Scientist: The target is the snaclec 5-like protein of Siluroidei, or possibly one domain of it: MNAVKDVLNGREEHFWIGLKQVNSTSSTGNDKRSWVWSDNTQFSYEYWNDNEPNNNGTENCVEILKASEKNKWNDAECHYKIRSVCYKKRTPLIVIAEKKTWKEALKFCRQNHVDLVSVYSQEMQDWVEVVTKNASTNMWIGLRHTCALGFWYWVRGEMICYQNWAPGNGTVEDCGDVERTGAVLSESKKWVSLPQTDELSFICITF

The starting binder is a nanobody: DVQLVESGGGLVQPGGSLRLSCAASESNFRRYNRAWYRQGPGEQRELVAVIDGYGKPKYADSVKGRFTISRDNAKNMVYLLMSNLRPEDTAVYYCNRIGGEPWGQGTQVTVSS

A model of the two together, with the target as the first chain:
Amino acid sequence: MNAVKDVLNGREEHFWIGLKQVNSTSSTGNDKRSWVWSDNTQFSYEYWNDNEPNNNGTENCVEILKASEKNKWNDAECHYKIRSVCYKKRTPLIVIAEKKTWKEALKFCRQNHVDLVSVYSQEMQDWVEVVTKNASTNMWIGLRHTCALGFWYWVRGEMICYQNWAPGNGTVEDCGDVERTGAVLSESKKWVSLPQTDELSFICITF
Amino acid sequence: DVQLVESGGGLVQPGGSLRLSCAASESNFRRYNRAWYRQGPGEQRELVAVIDGYGKPKYADSVKGRFTISRDNAKNMVYLLMSNLRPEDTAVYYCNRIGGEPWGQGTQVTVSS
Repeated sequence: MNAVKDVLNGREEHFWIGLKQVNSTSSTGNDKRSWVWSDNTQFSYEYWNDNEPNNNGTENCVEILKASEKNKWNDAECHYKIRSVCYKKRTPLIVIAEKKTWKEALKFCRQNHVDLVSVYSQEMQDWVEVVTKNASTNMWIGLRHTCALGFWYWVRGEMICYQNWAPGNGTVEDCGDVERTGAVLSESKKWVSLPQTDELSFICITF
Repeated sequence: DVQLVESGGGLVQPGGSLRLSCAASESNFRRYNRAWYRQGPGEQRELVAVIDGYGKPKYADSVKGRFTISRDNAKNMVYLLMSNLRPEDTAVYYCNRIGGEPWGQGTQVTVSS
């Protein structure tokens, strides 16, 4: 909300935002109104005005109230003619088609973008699946196993909480050869352990 | 900006103990694995210990059983308790998150009789 408040710059007028009510077939008064962003982002942040949303089934659109009402949200009838606040959703990921070893890919991402991708959440996994939907080869991600300490980690430093390992992967590795690193499988989009010396396409995070 | 301030190093005899501290001015401190590294003369910086956001530690074999890493998420602090020190533990010690930059100045640990 703070970024939106900056764009609105204290204006004393109401604006549409991209939140809409999802219709259900409920007809009994057990209201299960649900809200979804117009870009299908998960609805989790709320900034409703007091006693909002207050209209069941008749107000399916959401407005940002004027600055004197602290830019809080209100459900309203969609036919009102008010201004809109728009933003462009940007993918945080870029696929680099040129095949490189894992270390070369890491260097490339750190020099040209931010880092190799860390898939620390289902949301990030969803983005990986979007940007790789037409991929025909496996792709490096920011997973590395360190033989010095015997564990897998994201090289960007996030904790591994969310996991999407293919069966038989993501455990302690045999350290008799090259260290192993993580890739996304082109078909299942699950993670696998591969020798870091393999040459693959890879995914950078750009944010 | 990220600032890392290591402290607590010094000269100690073999078998002695030191406690290193690291103050980190980094947002989302708890979200990242935190680590201690060390760099001996003419050597590359090597990972010594790591601790995740839930406090689960891991150690390099050369220090396992002698060093203890811990963190205080409320104060954005990381610690390394070093016991039973050996001459080969002589190095400049650095803290960071895994994959983090920039580096602090480090703190010198010297183990000699």

Numbering each chain sequentially, without an antibody scheme, how does it sit?

Colleague: The complexes are computed models, so both structures and binding outcomes are predictions rather than measurements. In the binder's CDR1 loop, R31 and N33 form backbone hydrogen bonds with target M159 and G157, while Y32 rests against target G157 and E158. Binder L47, V50 and K58 cover the target's L149/F151 patch. Binder N33, D52 and Y54 flank target M159, and I98 in CDR3 meets target Y153.

Scientist: The first step is Y to G at position 54, the CDR2 residue lying against target M159. Which way does it push binding?

Colleague: Sharply downward, in the prediction. No reliable pose emerges, suggesting that the ring's packing matters in this background.

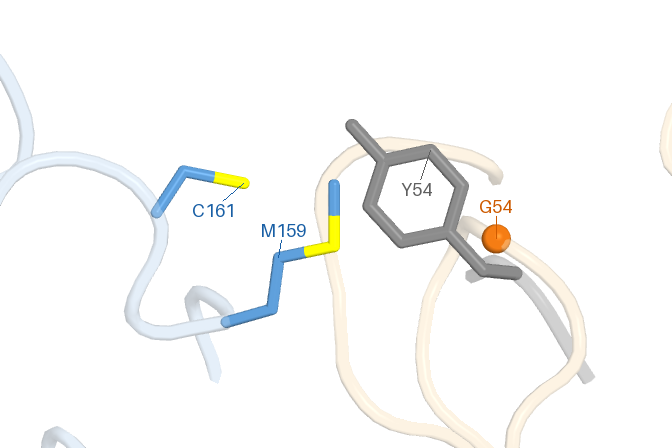
Y to G at position 54 near target M159 and C161, with the old side chain gray, the new residue orange and target residues blue. These views use one predicted model apiece and draw its polar contacts as dashes; a bond that most other predictions lack is treated as absent in the text.

Scientist: Take R to L at position 31 and E to G at position 101. R31 bonds to target M159's backbone; E101, in CDR3, has no consistent contact. Do they reduce affinity?

Colleague: No, predicted affinity rises, making this the incumbent, our best so far. L31 only grazes target G157 through M159 and G101 has no steady partner, but binder R97 gains a hydrogen bond to target R156's backbone. The loops may settle differently, though neither substitution can be credited alone.

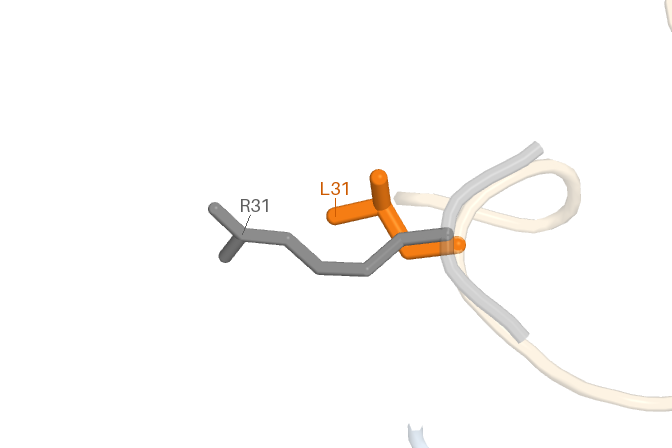
R to L at position 31, with no target residue close enough to draw.

Scientist: Sort N to L at position 33: stronger, weaker or unchanged? N33 bonds to target G157 and leans on M159.

Colleague: Stronger, as modelled, and it is carried forward. L33 keeps both contacts. The hydrogen bond needs only backbone, and a nonpolar side chain probably suits the neighboring methionine better than an amide does.

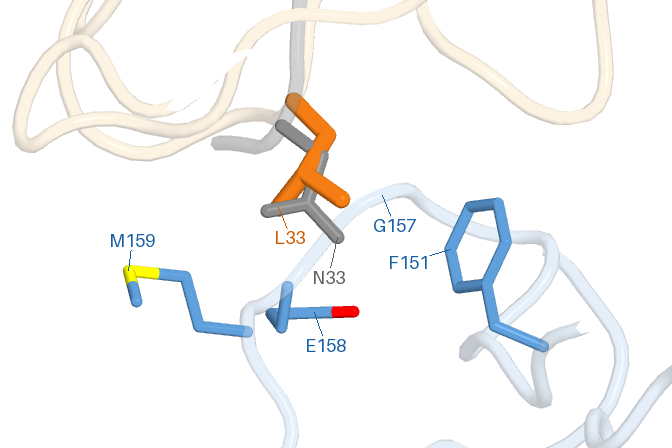
N to L at position 33, beside target F151, G157 and M159.

Scientist: Do Y to A at position 32 and D to E at position 52 improve on the incumbent? Y32 covers target G157 and E158; D52, in CDR2, meets target M159.

Colleague: No, they are a predicted setback. A32 merely brushes target G157, and E52 target M159. Binder R97 gains a salt bridge to target D115 and packing against R156, apparently too little to offset the loosened contacts.

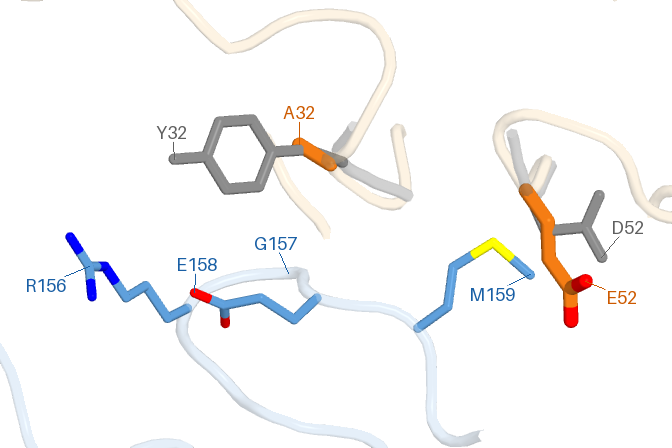
Y to A at position 32 and D to E at position 52, with target R156 through M159.

Scientist: G100, in CDR3, skims target R110. Is G to L at position 100 a gain-of-affinity substitution?

Colleague: No, computed affinity falls steeply. L100 grazes target R156, and binder R97 no longer sits near that residue's like charge. These contacts hardly explain the loss; perhaps the loop needs glycine's flexibility or small size.

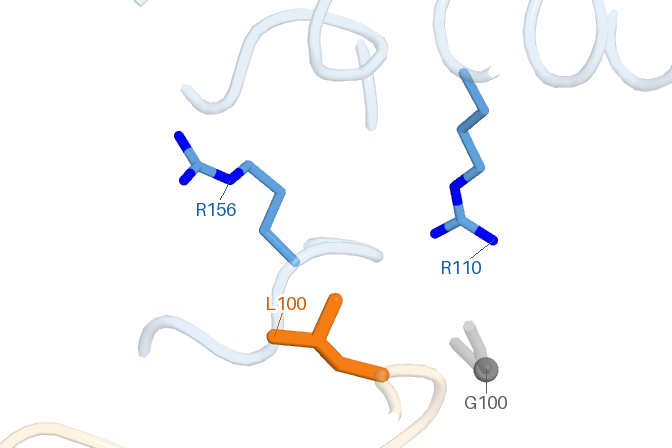
G to L at position 100, near target R110 and R156.

Scientist: Where do V to L at position 50 and I to M at position 98 send binding? V50, in CDR2, sits on target L149 and F151, and I98 on target F151 and Y153.

Colleague: Far downward, by prediction. L50 keeps the same partners. M98 retains target Y153 and adds a backbone bond to G157, but leaves F151. This hydrophobic patch may demand a particular shape, though the two effects cannot be separated.

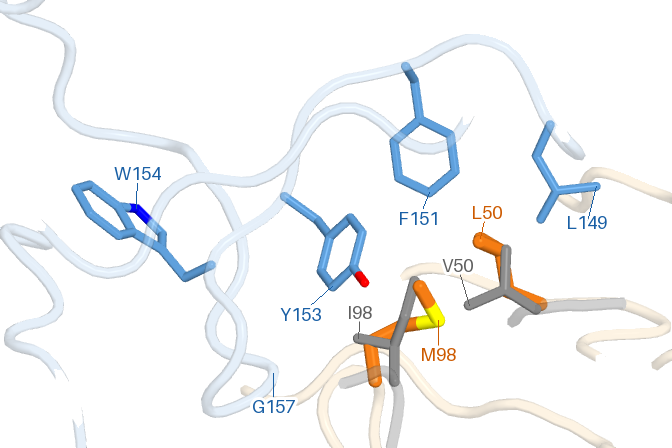
V to L at position 50 and I to M at position 98, with target L149, F151 and Y153.

Scientist: Consider L to V at position 33, G to S at position 53 and Y to G at position 54. L33 bonds to target G157; L33 and Y54 press against target M159, which G53 skims. Does affinity drop?

Colleague: No, it is predicted to rise, and all three enter the incumbent. V33 keeps the backbone bond, S53 skims target M159, and positions 33 and 54 stop packing there. Binder Y32 and R97 now lie against target R156, and R97 forms a salt bridge with target D115. That shifted grip may explain why G54, so costly alone, is tolerated here.

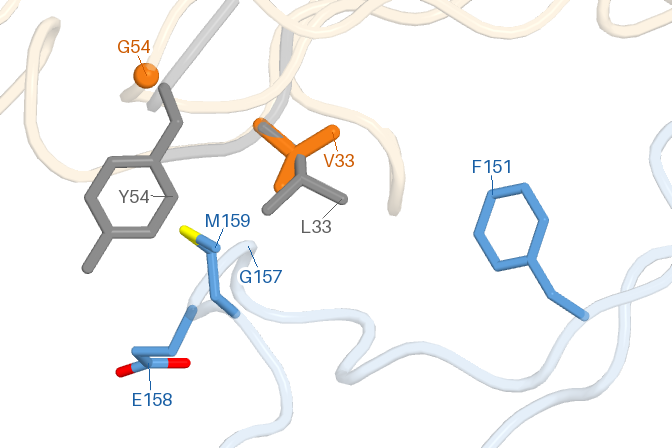
L to V at position 33 and Y to G at position 54, with target F151, G157 and M159.

Scientist: How would you classify L to D at position 31, Y to T at position 59 and G to D at position 99? L31 brushes target G157 and E158, and CDR2's Y59 brushes target L149. G99's backbone, in CDR3, hydrogen-bonds to target R110 and V155.

Colleague: As a much weaker binder in the model. D31 and T59 make only glancing contact. D99 switches to a salt bridge with target R144 and a hydrogen bond with Y153, while binder R97 loses its bonds to target D115 and R156. The new pairings plausibly draw CDR3 out of place, although the other substitutions may contribute.

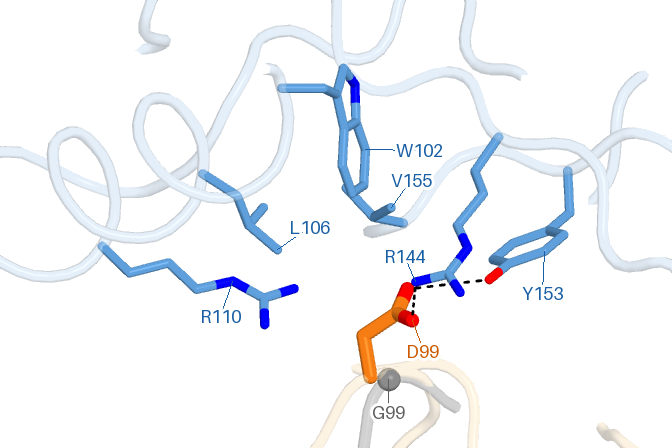
G to D at position 99, with the old binder laid onto the new pose near target R110, R144, Y153 and V155.

Scientist: Are S to V at position 53 and G to Q at position 100 an improvement? S53 lightly touches target M159, and G100 target R110 and V155.

Colleague: No, a large predicted setback, with no dependable pose. The earlier leucine result casts suspicion on position 100, without clearing V53.

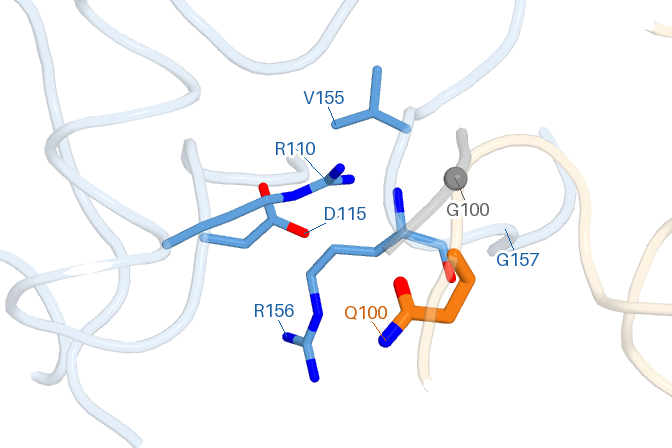
G to Q at position 100, near target R110, V155 and R156.

Scientist: R97, in CDR3, pairs with target D115 and both bonds to and lies along R156, despite the positive charges of target R110 and R156 nearby. Does R to H at position 97 gain affinity?

Colleague: No, expected affinity drops greatly. H97 keeps only the packing against target R156, which binder Y32 loses. Histidine is probably too short and too seldom charged to replace arginine.

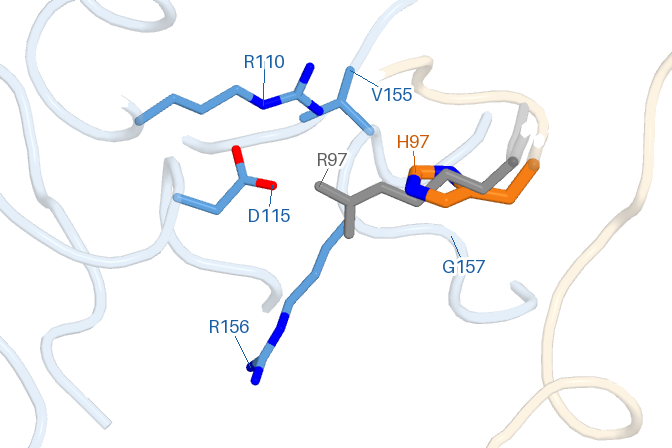
R to H at position 97, with target R110, D115 and R156.

Scientist: V33 makes the backbone bond to target G157. In which direction does V to N at position 33 move binding?

Colleague: Steeply down, as computed, leaving no trustworthy pose. Asparagine also trailed leucine, so this site seems to prefer a nonpolar side chain.

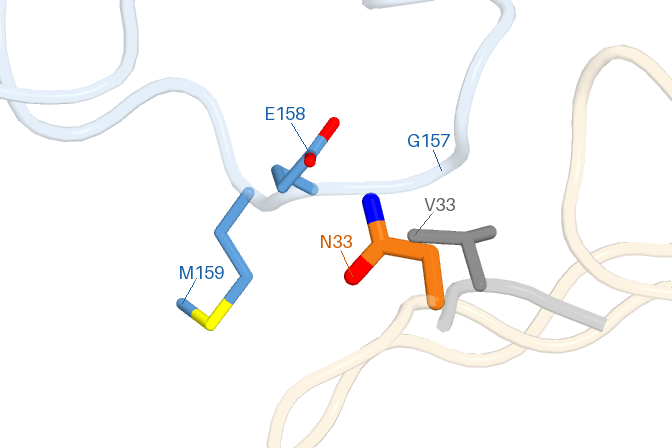
V to N at position 33, beside target G157, E158 and M159.

Scientist: Take Y to F at position 32, V to L at position 33 and G to E at position 101. Y32 spans target R156 through E158, V33 bonds to target G157, and G101 grazes target R110. Do they lower affinity?

Colleague: Yes, greatly, according to the prediction. With no reliable pose, contacts cannot say why. L33 and E101 both appeared in earlier incumbents, so their effects may depend on context, and the lost tyrosine hydroxyl could also matter.

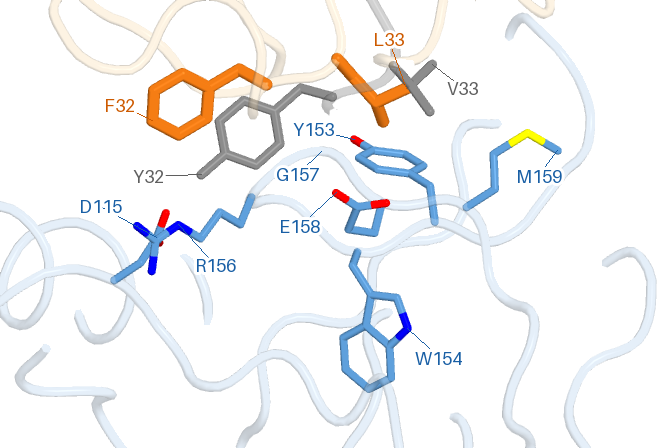
Y to F at position 32 and V to L at position 33, with target R156 through M159.

Scientist: Stronger, weaker or unchanged for L to A at position 31 with Y to R at position 32? L31 skims target G157 and E158, while Y32 covers those and R156.

Colleague: Essentially unchanged in the model, so the incumbent stays. A31 remains peripheral. R32 lies on target G157, hydrogen-bonds to R156's backbone and forms a salt bridge with E158. Those gains may balance the lost ring and repulsion from target R156.

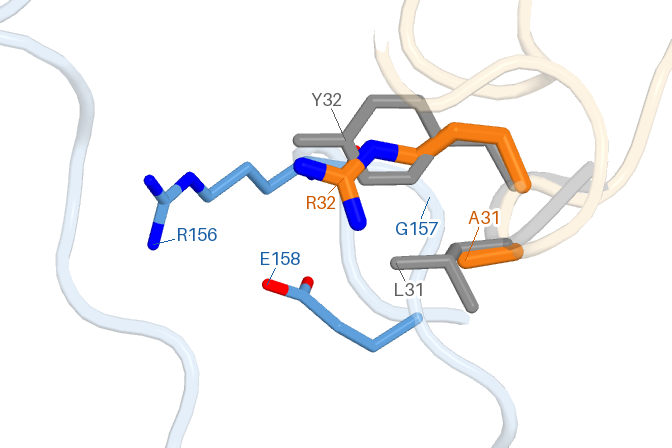
L to A at position 31 and Y to R at position 32, with target R156, G157 and E158.

Scientist: Do Y to W at position 32, V to A at position 33 and G to F at position 100 beat the incumbent? Y32 and V33 hold the target's R156 through E158 stretch, and G100 brushes target R110 and V155.

Colleague: No, they are predicted to fall far behind, without a convincing pose. The larger rings might crowd the interface, or alanine might offer too little support.

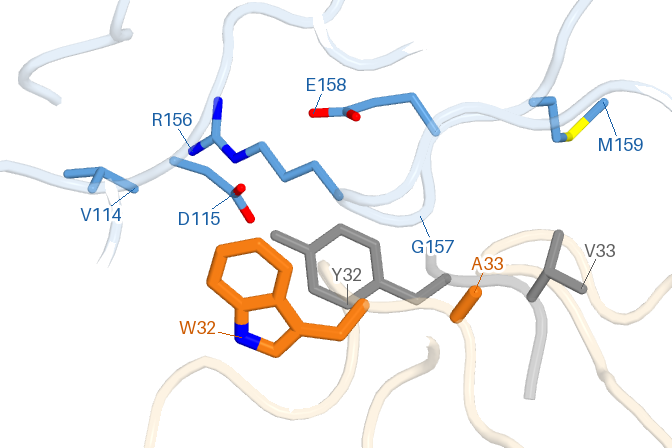
Y to W at position 32 and V to A at position 33, near target D115 and R156 through M159.

Scientist: Does G to R at position 99 bring an affinity gain? G99 bonds through its backbone to target R110 and V155.

Colleague: No, a large computed loss, and the pose is uncertain. A bulky positive side chain near target R110 could prevent the close approach those bonds need.

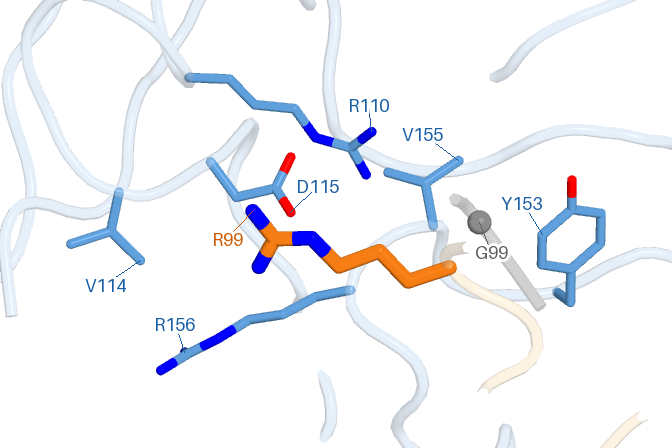
G to R at position 99, with target R110, D115 and V155.

Scientist: Which design comes out best?

Colleague: The incumbent carrying L31, V33, S53, G54 and G101: DVQLVESGGGLVQPGGSLRLSCAASESNFRLYVRAWYRQGPGEQRELVAVIDSGGKPKYADSVKGRFTISRDNAKNMVYLLMSNLRPEDTAVYYCNRIGGGPWGQGTQVTVSS

It is predicted to bind far better than the starting design, and its interface is modelled with confidence.

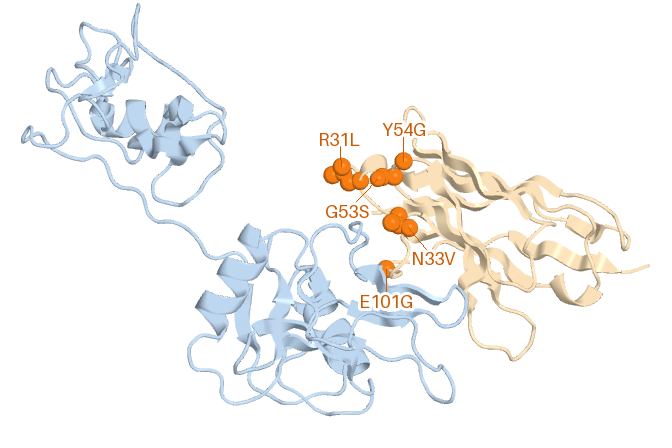
The final complex, with the target pale blue, the binder pale orange and side chains that differ from the start as orange spheres.

Scientist: So what does this target want from a binder?

Colleague: The predictions favor backbone pairing with the target's loop, from binder position 33 to G157 and position 99 to V155. They favor nonpolar valine at 33, and arginine at 97 to reach target D115 and R156. Position 32 suits tyrosine, with arginine comparable alongside A31. Binder L47, V50, K58 and I98 cover the hydrophobic patch of target L149, F151 and Y153, while binder D52 meets target M159.

They disfavor asparagine at 33, histidine at 97, and leucine at 50 combined with methionine at 98. Removing Y54 is tolerated in combination, but costly alone in the starting design. They also favor keeping glycine at 99 and 100, since every variant that replaces either is predicted to bind far worse.